The target is crystal protein ET79 from Actinoplanes, or possibly one domain of it: MNLPTLRASQLRAAGAAALTIGTLAAGVPSAAFAAPSSPGDYTTKVVVKNRTSYELTLKHSQVIDGEWTQDPPYTISANGVGRMATASTEDEGGTGGTVTYSSDYGDVVIYWNDPDTYTDNEFTCDPPSGWTCLTQGSPDGQHPKMNVDIYE

The starting design is a 68-residue minibinder: VSDDDDPSIVDQMELALSPEEKAAILDYIRRGHEFYQRYGKAAGIPLAVAQRAYEAPVIAYLRARRAQ

The predicted pose of the binder on its target:
Amino acid sequence: MNLPTLRASQLRAAGAAALTIGTLAAGVPSAAFAAPSSPGDYTTKVVVKNRTSYELTLKHSQVIDGEWTQDPPYTISANGVGRMATASTEDEGGTGGTVTYSSDYGDVVIYWNDPDTYTDNEFTCDPPSGWTCLTQGSPDGQHPKMNVDIYE
Amino acid sequence: VSDDDDPSIVDQMELALSPEEKAAILDYIRRGHEFYQRYGKAAGIPLAVAQRAYEAPVIAYLRARRAQ
């Protein structure tokens, strides 16, 4: 089954929609001014459901903005769940981070950004070739929960 | 703090869909990611944009089915 044209049109349509929608996100009233941050004004909880038959091992973790409030687990068991979280600090408005989990089939790279501006929240998962990863999280708001589901 | 007592959309997919429907949805998303890796990345499309695009129809379908 071959659907490359459908994917291409979806990519173009989403790109245009993302640009227009991102400028009018209604859930960010105070962040529009890049107001002084307080610790925890921006938080992101990340729930990673490993729906594969393989153990995932933490290879890399980095806070991009803010600080860890829940450290990423070193191991996510087969069919297990890993939870992690970051939050803004007094010096860094917004919060975001990235983790890389390794497997015998390659790396899963997970990224989140909950900015202190009016731009949309961003969530991505880049799985190994042949695997599938779904991400969900509100594009609005200061306290999103990112759900990640990894399939082999 | 957003403790959600309701199952996520993906949790509902796991419970409600036949194995064949689940496989088709996952295959659809996998093909979107493969297309991104093959063509989109080289064209400079950010993964965040691409991933929203290839996941959106599936998420919309699952949300609509959950509401029924």

The site lies mostly on the target's strands. The binder's opening loop meets a charged patch around target K49, R51 and D149, beside Y151. Helix 1 runs past target P127, T132 and L134, while helix 2 covers F123 to D126 and reaches T135. Every structure and binding outcome here comes from prediction, not measurement. Each round is compared with the reference, the best design so far.

Problem: Is the variant with E14→D and L47→K predicted to retain less affinity than the reference?

Solution: Yes, far less. The shorter D14 keeps the salt bridge to target R51 but loses its packing there and its hold on Y151. Binder K47 still meets target D126, but no longer T124. The pose shifts, and binder H33 loses its hydrogen bond to target D126. Either mutation could be responsible, and neither is kept.

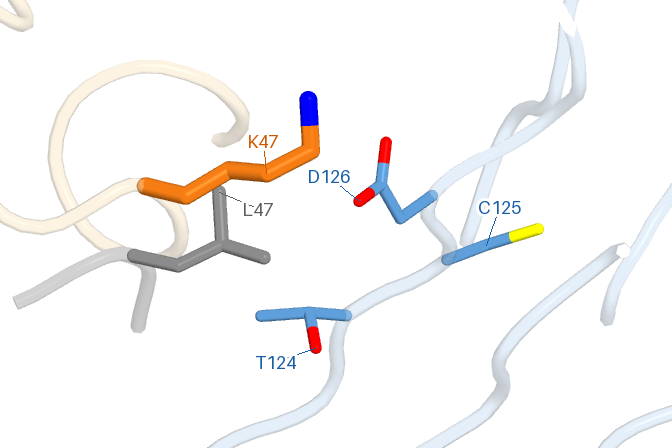
L47→K beside target T124, C125 and D126, with the old side chain gray, the new one orange and target residues blue. In every panel, a dashed line is a polar contact in that particular model; the text follows the consensus of the predictions, so the two can differ.

Problem: Is predicted binding lower or higher after I9→R and E14→Y?

Solution: Much lower. Binder I9 only grazes target Q136, whereas E14 pairs with target R51 and hydrogen-bonds to Y151. Tyrosine cannot supply that negative charge, which may matter, but the variant has no reliable pose to check.

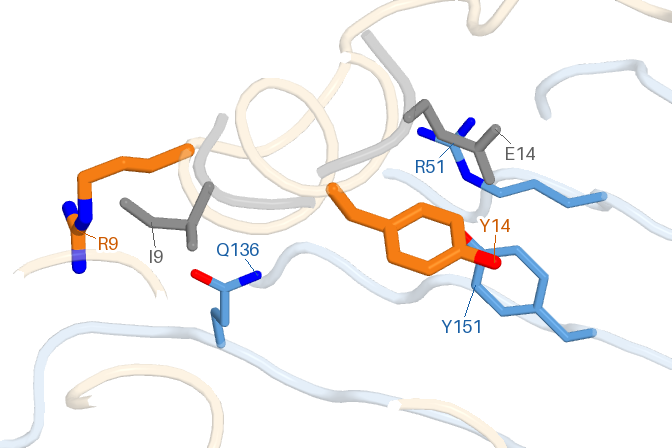
E14→Y and I9→R laid onto the earlier pose, near target R51, Q136 and Y151.

Problem: Would V1→A and H33→N be worth keeping for binding?

Solution: No, predicted binding declines. Binder position 1 brushes target K45 either way. In helix 1, H33 hydrogen-bonds to target D126 and rests against P127, while the smaller asparagine hardly reaches P127, making it the likelier cause.

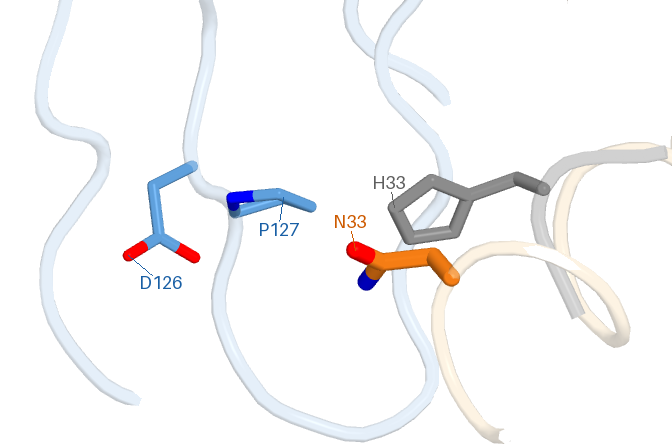
H33→N beside target D126 and P127.

Problem: How does M13→D affect the computed favourability of binding?

Solution: It goes up, and this variant becomes the reference. The loop methionine only skims target Y151, but aspartate forms salt bridges with target K49 and R51, so the gain plausibly comes from matching their positive charge. The pose shifts too: binder I9 settles against target K145 and N147, binder V10 trades its packing for a backbone hydrogen bond to target Q136, and binder D11 lets go of target R51.

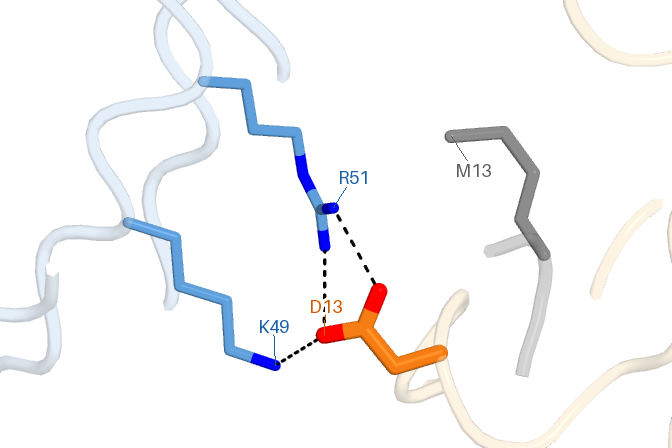
M13→D near target K49 and R51, with the old binder laid onto the new pose.

Problem: Were the binder to carry R30→L, how would it be expected to fare?

Solution: Likely on par with the reference, which stays. In helix 1, R30 lies against target T132 and hydrogen-bonds to the backbone of E152. Leucine gives up that bond and packs against target G130 and T132, suggesting that the bond is dispensable or that the packing makes up for it.

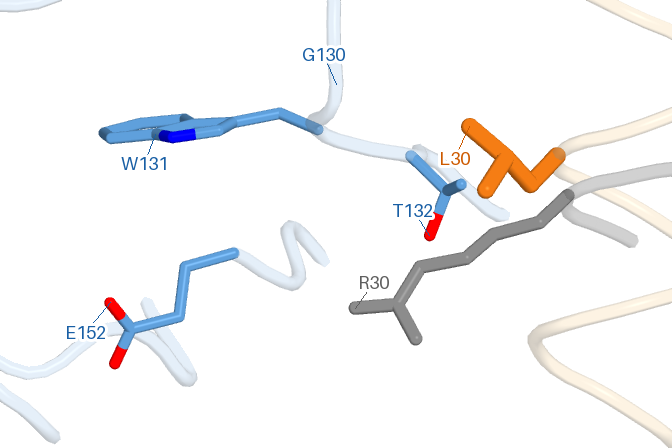
R30→L among target G130, W131, T132 and E152.

Problem: Do D11→Q and H33→T strengthen the binder's modelled hold?

Solution: No, it gets far weaker. The mutations remove the charge that pairs binder D11 with target K49 and the ring that binder H33 sets against target P127. Both losses could hurt, but the variant cannot be placed with confidence.

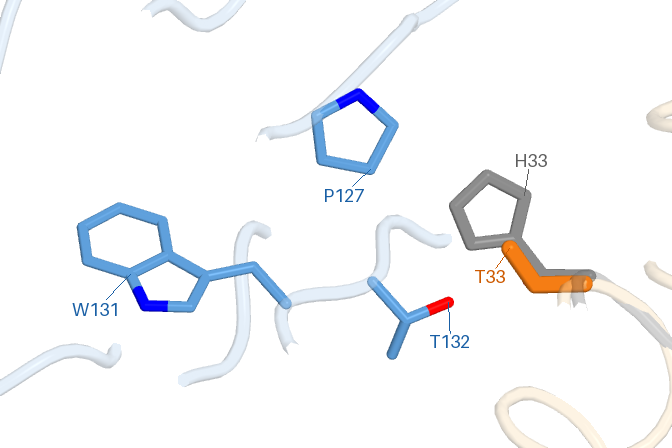
H33→T laid onto the earlier pose, near target P127, W131 and T132.

Problem: Does the I9→L variant retain less predicted affinity than the reference?

Solution: No, about the same, so I9 stays. Leucine keeps the loop's contacts with target Q136, K145 and N147 and adds G137, while binder I59 loses touch with target L134. This spot seems to accept either similarly sized aliphatic side chain.

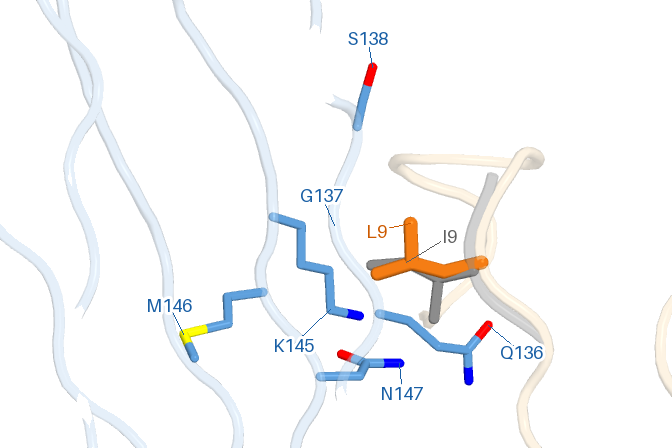
I9→L near target Q136, G137, K145 and N147, with the old binder laid onto the new pose.

Problem: Is computed binding lower or higher after D6→E and L47→G?

Solution: Far lower. The binder adopts a different pose, with position 6 exchanging its packing against target K145 for a backbone hydrogen bond to K49. Binder L47 covers target T124 and D126, whereas glycine scarcely meets T124. Glycine may also loosen helix 2, though its effect cannot be separated from the loop mutation's.

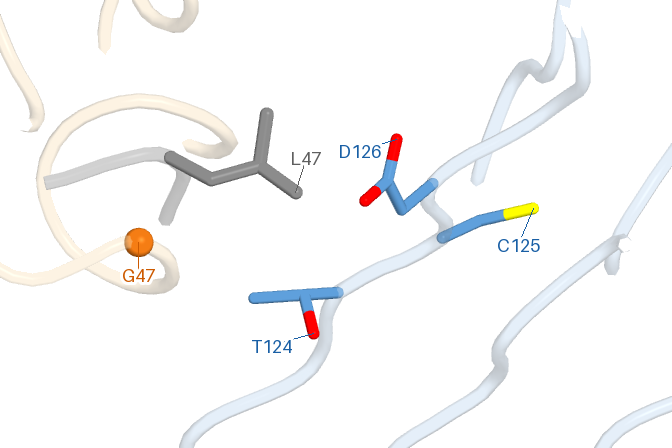
L47→G beside target T124, C125 and D126.

Problem: If S8→A and A48→K were adopted, would they be worth keeping?

Solution: Yes, predicted binding improves, and both enter the reference. Binder position 8 sits against target S138 before and after. In helix 2, K48 keeps alanine's contact with target E122 and adds a salt bridge to it. That pairing is an appealing explanation, but neither mutation is tried alone, and a shift in pose also brings binder I9 onto target M146.

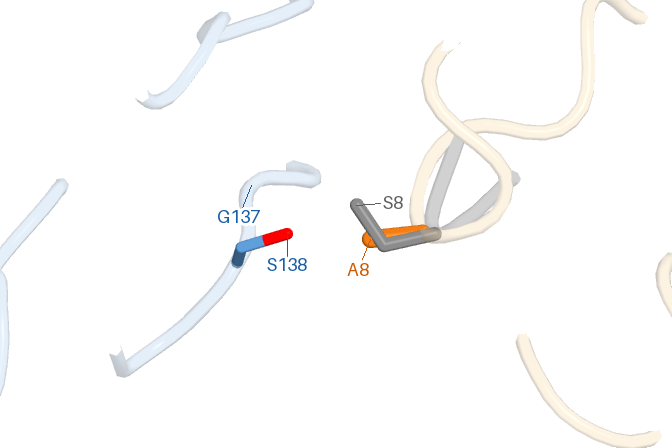
S8→A beside target G137 and S138.

Problem: What does D11→P do to the predicted favourability of binding?

Solution: It goes down. Binder D11 forms a salt bridge with target K49, while proline makes no lasting contact. Binder D13 also loses its bridge to K49, and binder I9 and H33 lose contacts with target M146 and W131, respectively. Proline's rigidity may compound the missing charge by reshaping the loop.

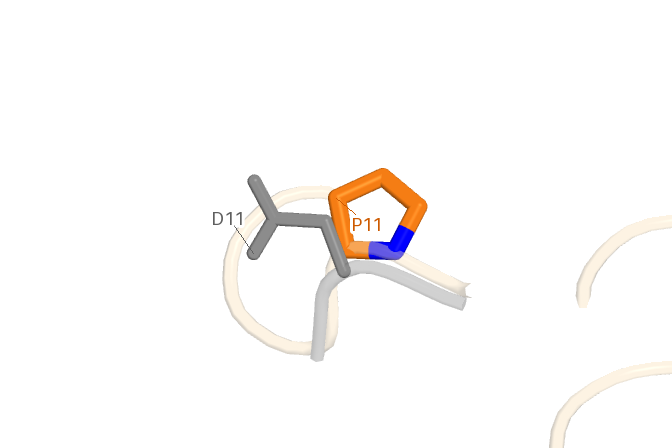
D11→P, with the old binder laid onto the new pose.

Problem: How would a binder carrying only H33→N be expected to fare against the reference?

Solution: Likely far worse. Here binder H33 nestles against target P127 and T132 and hydrogen-bonds to T132 and the W131 backbone. With asparagine, no dependable pose emerges. The single mutation isolates the histidine's importance, and suggests that a small amide cannot match the ring's combination of reach, packing and hydrogen bonding.

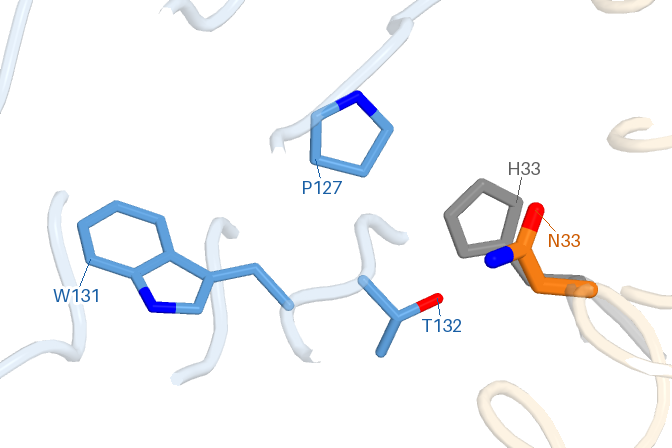
H33→N laid onto the earlier pose, near target P127, W131 and T132.

Problem: Do R30→V and R52→Y tighten the predicted grip on the target?

Solution: No, it weakens sharply. Binder R30's hydrogen bonds to the target backbone at G130 and E152 give way to valine packing against T132. Binder R52 bonds to the backbone of target N121, but tyrosine finds no stable partner in the shifted pose. Leucine's earlier tolerance at position 30 points toward R52→Y, although valine also suits helices less well than leucine.

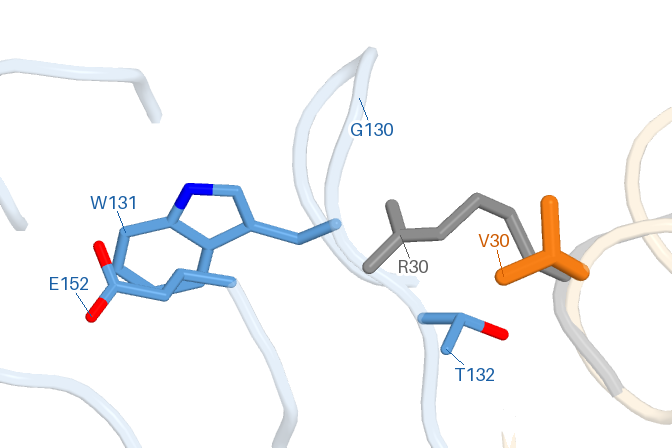
R30→V among target G130, W131, T132 and E152.

Problem: Does the variant with A8→Q and I9→Y retain less computed affinity?

Solution: Yes, much less. Binder A8 fits against target S138, while glutamine only skims that region. Binder Y9 keeps target Q136 and N147 but loses K145 and M146. This stretch of loop may have little room for larger side chains.

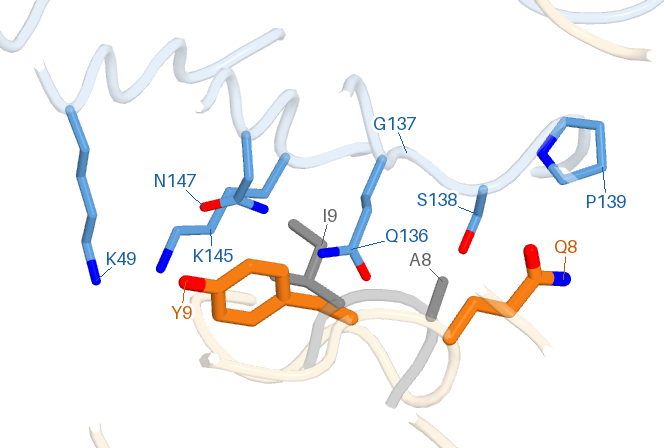
I9→Y and A8→Q near target Q136, S138, K145 and N147.

Problem: Is modelled binding lower or higher after I29→L?

Solution: Higher, and L29 joins the reference. This helix 1 position keeps its packing against target T132 and L134, now reaches Y151, and adds a backbone hydrogen bond to T132. Leucine branches farther from the backbone than isoleucine, which probably fits this patch better. Elsewhere, binder Q37 picks up target S129 and binder Y61 picks up target M1, while binder I9 leaves target M146.

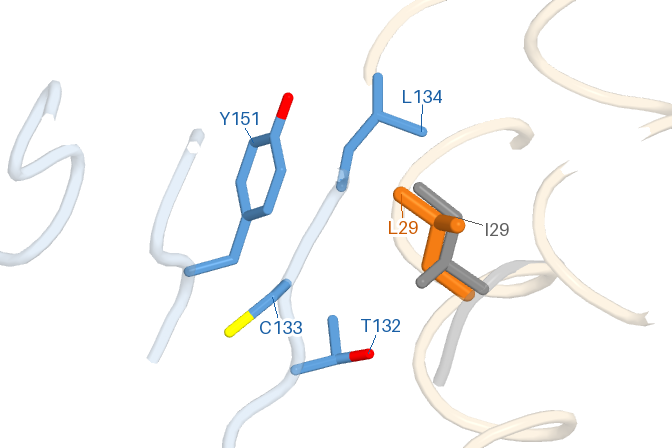
I29→L near target T132, L134 and Y151, with the old binder laid onto the new pose.

Problem: Would E55→T be worth adopting for binding?

Solution: Not especially; predicted binding barely changes, so E55 stays. Threonine keeps helix 2 against target L134 but drops glutamate's packing and hydrogen bonds with T135. The pose shifts and other contacts go too, so the contacts do not explain the unchanged outcome.

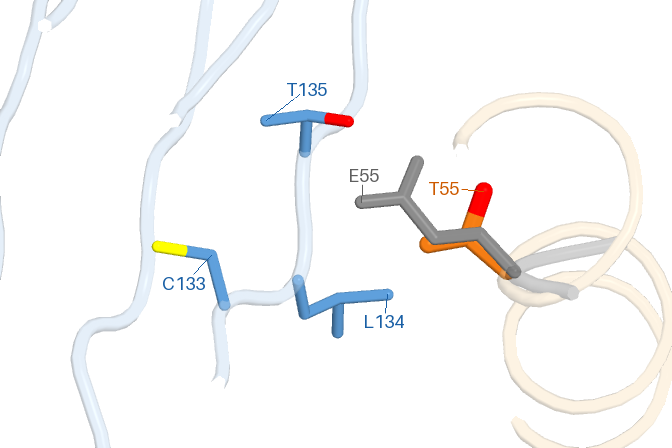
E55→T beside target C133, L134 and T135.

Problem: How is the computed favourability of binding affected by A24→L?

Solution: It is essentially unaffected, and the reference stands. Binder A24 only grazes target M1 and L3, and leucine makes no persistent contact. The shifted pose loses contacts from binder Y28 and Y61 to the target's N-terminal segment, hinting that these contribute little.

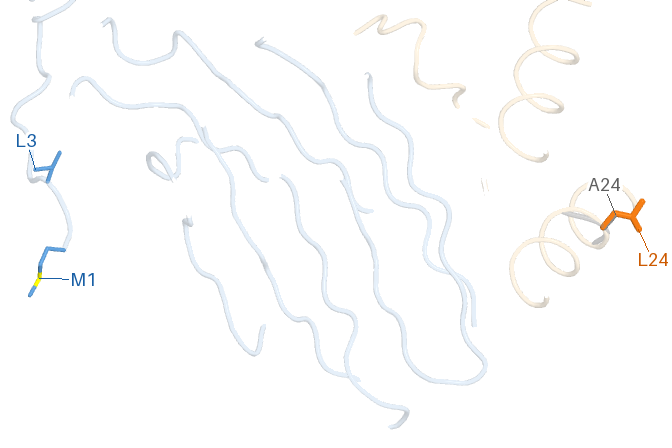
A24→L near target M1 and L3.

Problem: Were the binder to carry F35→W and P57→W, how would it fare in prediction?

Solution: Likely far worse than the reference. Binder F35 has no regular partner on the target, while binder P57 leans on target P4. The bulky tryptophans might disturb the binder's own fold, but without a trustworthy pose the cause stays open.

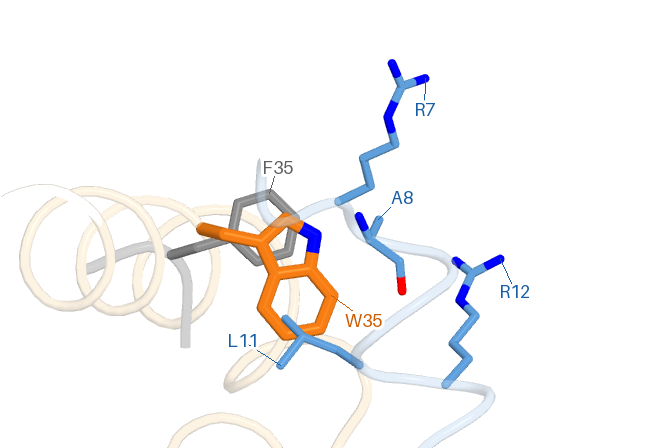
F35→W laid onto the earlier pose, near target R7, A8, L11 and R12.

Problem: Do L29→A and A53→F strengthen the binder's predicted hold?

Solution: No, it becomes much weaker. Alanine gives up binder L29's hold on target T132, L134 and Y151, leaving a faint touch on T132, and the pose shifts. Binder position 53 goes from brushing target L6 and A14 to no stable contact. Losing leucine is the likelier cause, though phenylalanine may contribute.

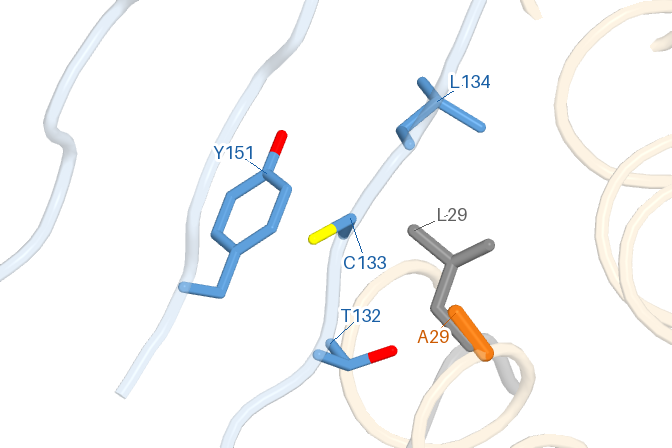
L29→A near target T132, L134 and Y151.

Problem: Is the E20→D variant predicted to retain less affinity than the reference?

Solution: No, it retains about the same, and the mutation is not kept. Binder E20 hardly reaches target M1, and aspartate makes no consistent contact. The pose shifts and binder Y61 leaves target M1, again suggesting a forgiving edge of the interface.

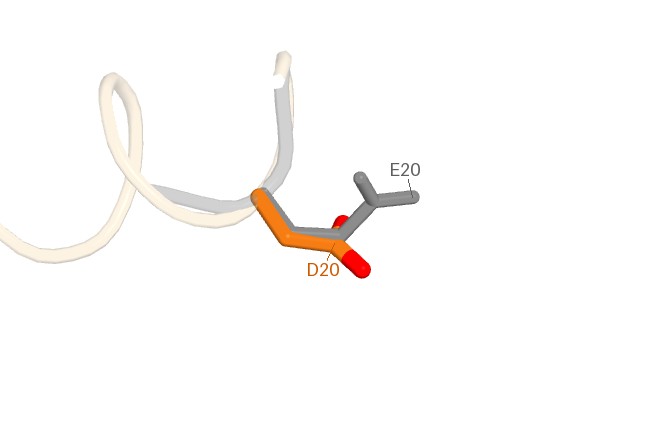
E20→D, with the old binder laid onto the new pose.

The best design carries S8→A, M13→D, I29→L and A48→K, has a confidently modelled interface, and is predicted to bind far better than the start: VSDDDDPAIVDQDELALSPEEKAAILDYLRRGHEFYQRYGKAAGIPLKVAQRAYEAPVIAYLRARRAQ

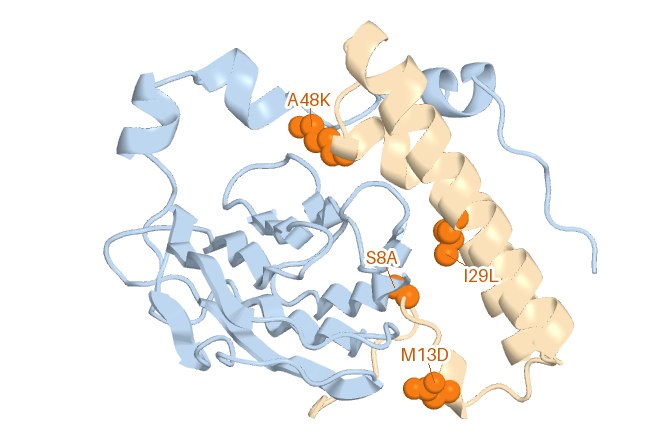
The whole final complex, with the target pale blue, the binder pale orange and side chains that differ from the start as orange spheres.

The predictions favor a binder that matches this target's charges locally. Its loop should be acidic opposite target K49 and R51, with the clearest evidence for aspartate at binder positions 11 and 13. On helix 2, lysine at 48 complements target E122, though its benefit appears only alongside S8→A.

They also favor closely fitting side chains on helix 1: leucine at 29 against target T132, L134 and Y151, and histidine at 33 by target P127 and the W131 backbone. Binder position 9 accepts isoleucine or leucine. Paired mutations suggest, less firmly, keeping a small residue at 8, glutamate at 14, leucine at 47 and arginine at 52.

Binder positions 20, 24, 30 and 55 tolerate the single mutations tried, without predicted gain. The clearest things to avoid are proline at 11 and asparagine at 33. The paired results also caution against trimming the leucines at 29 and 47, enlarging positions 8 and 9, or placing tryptophans at 35 and 57 together.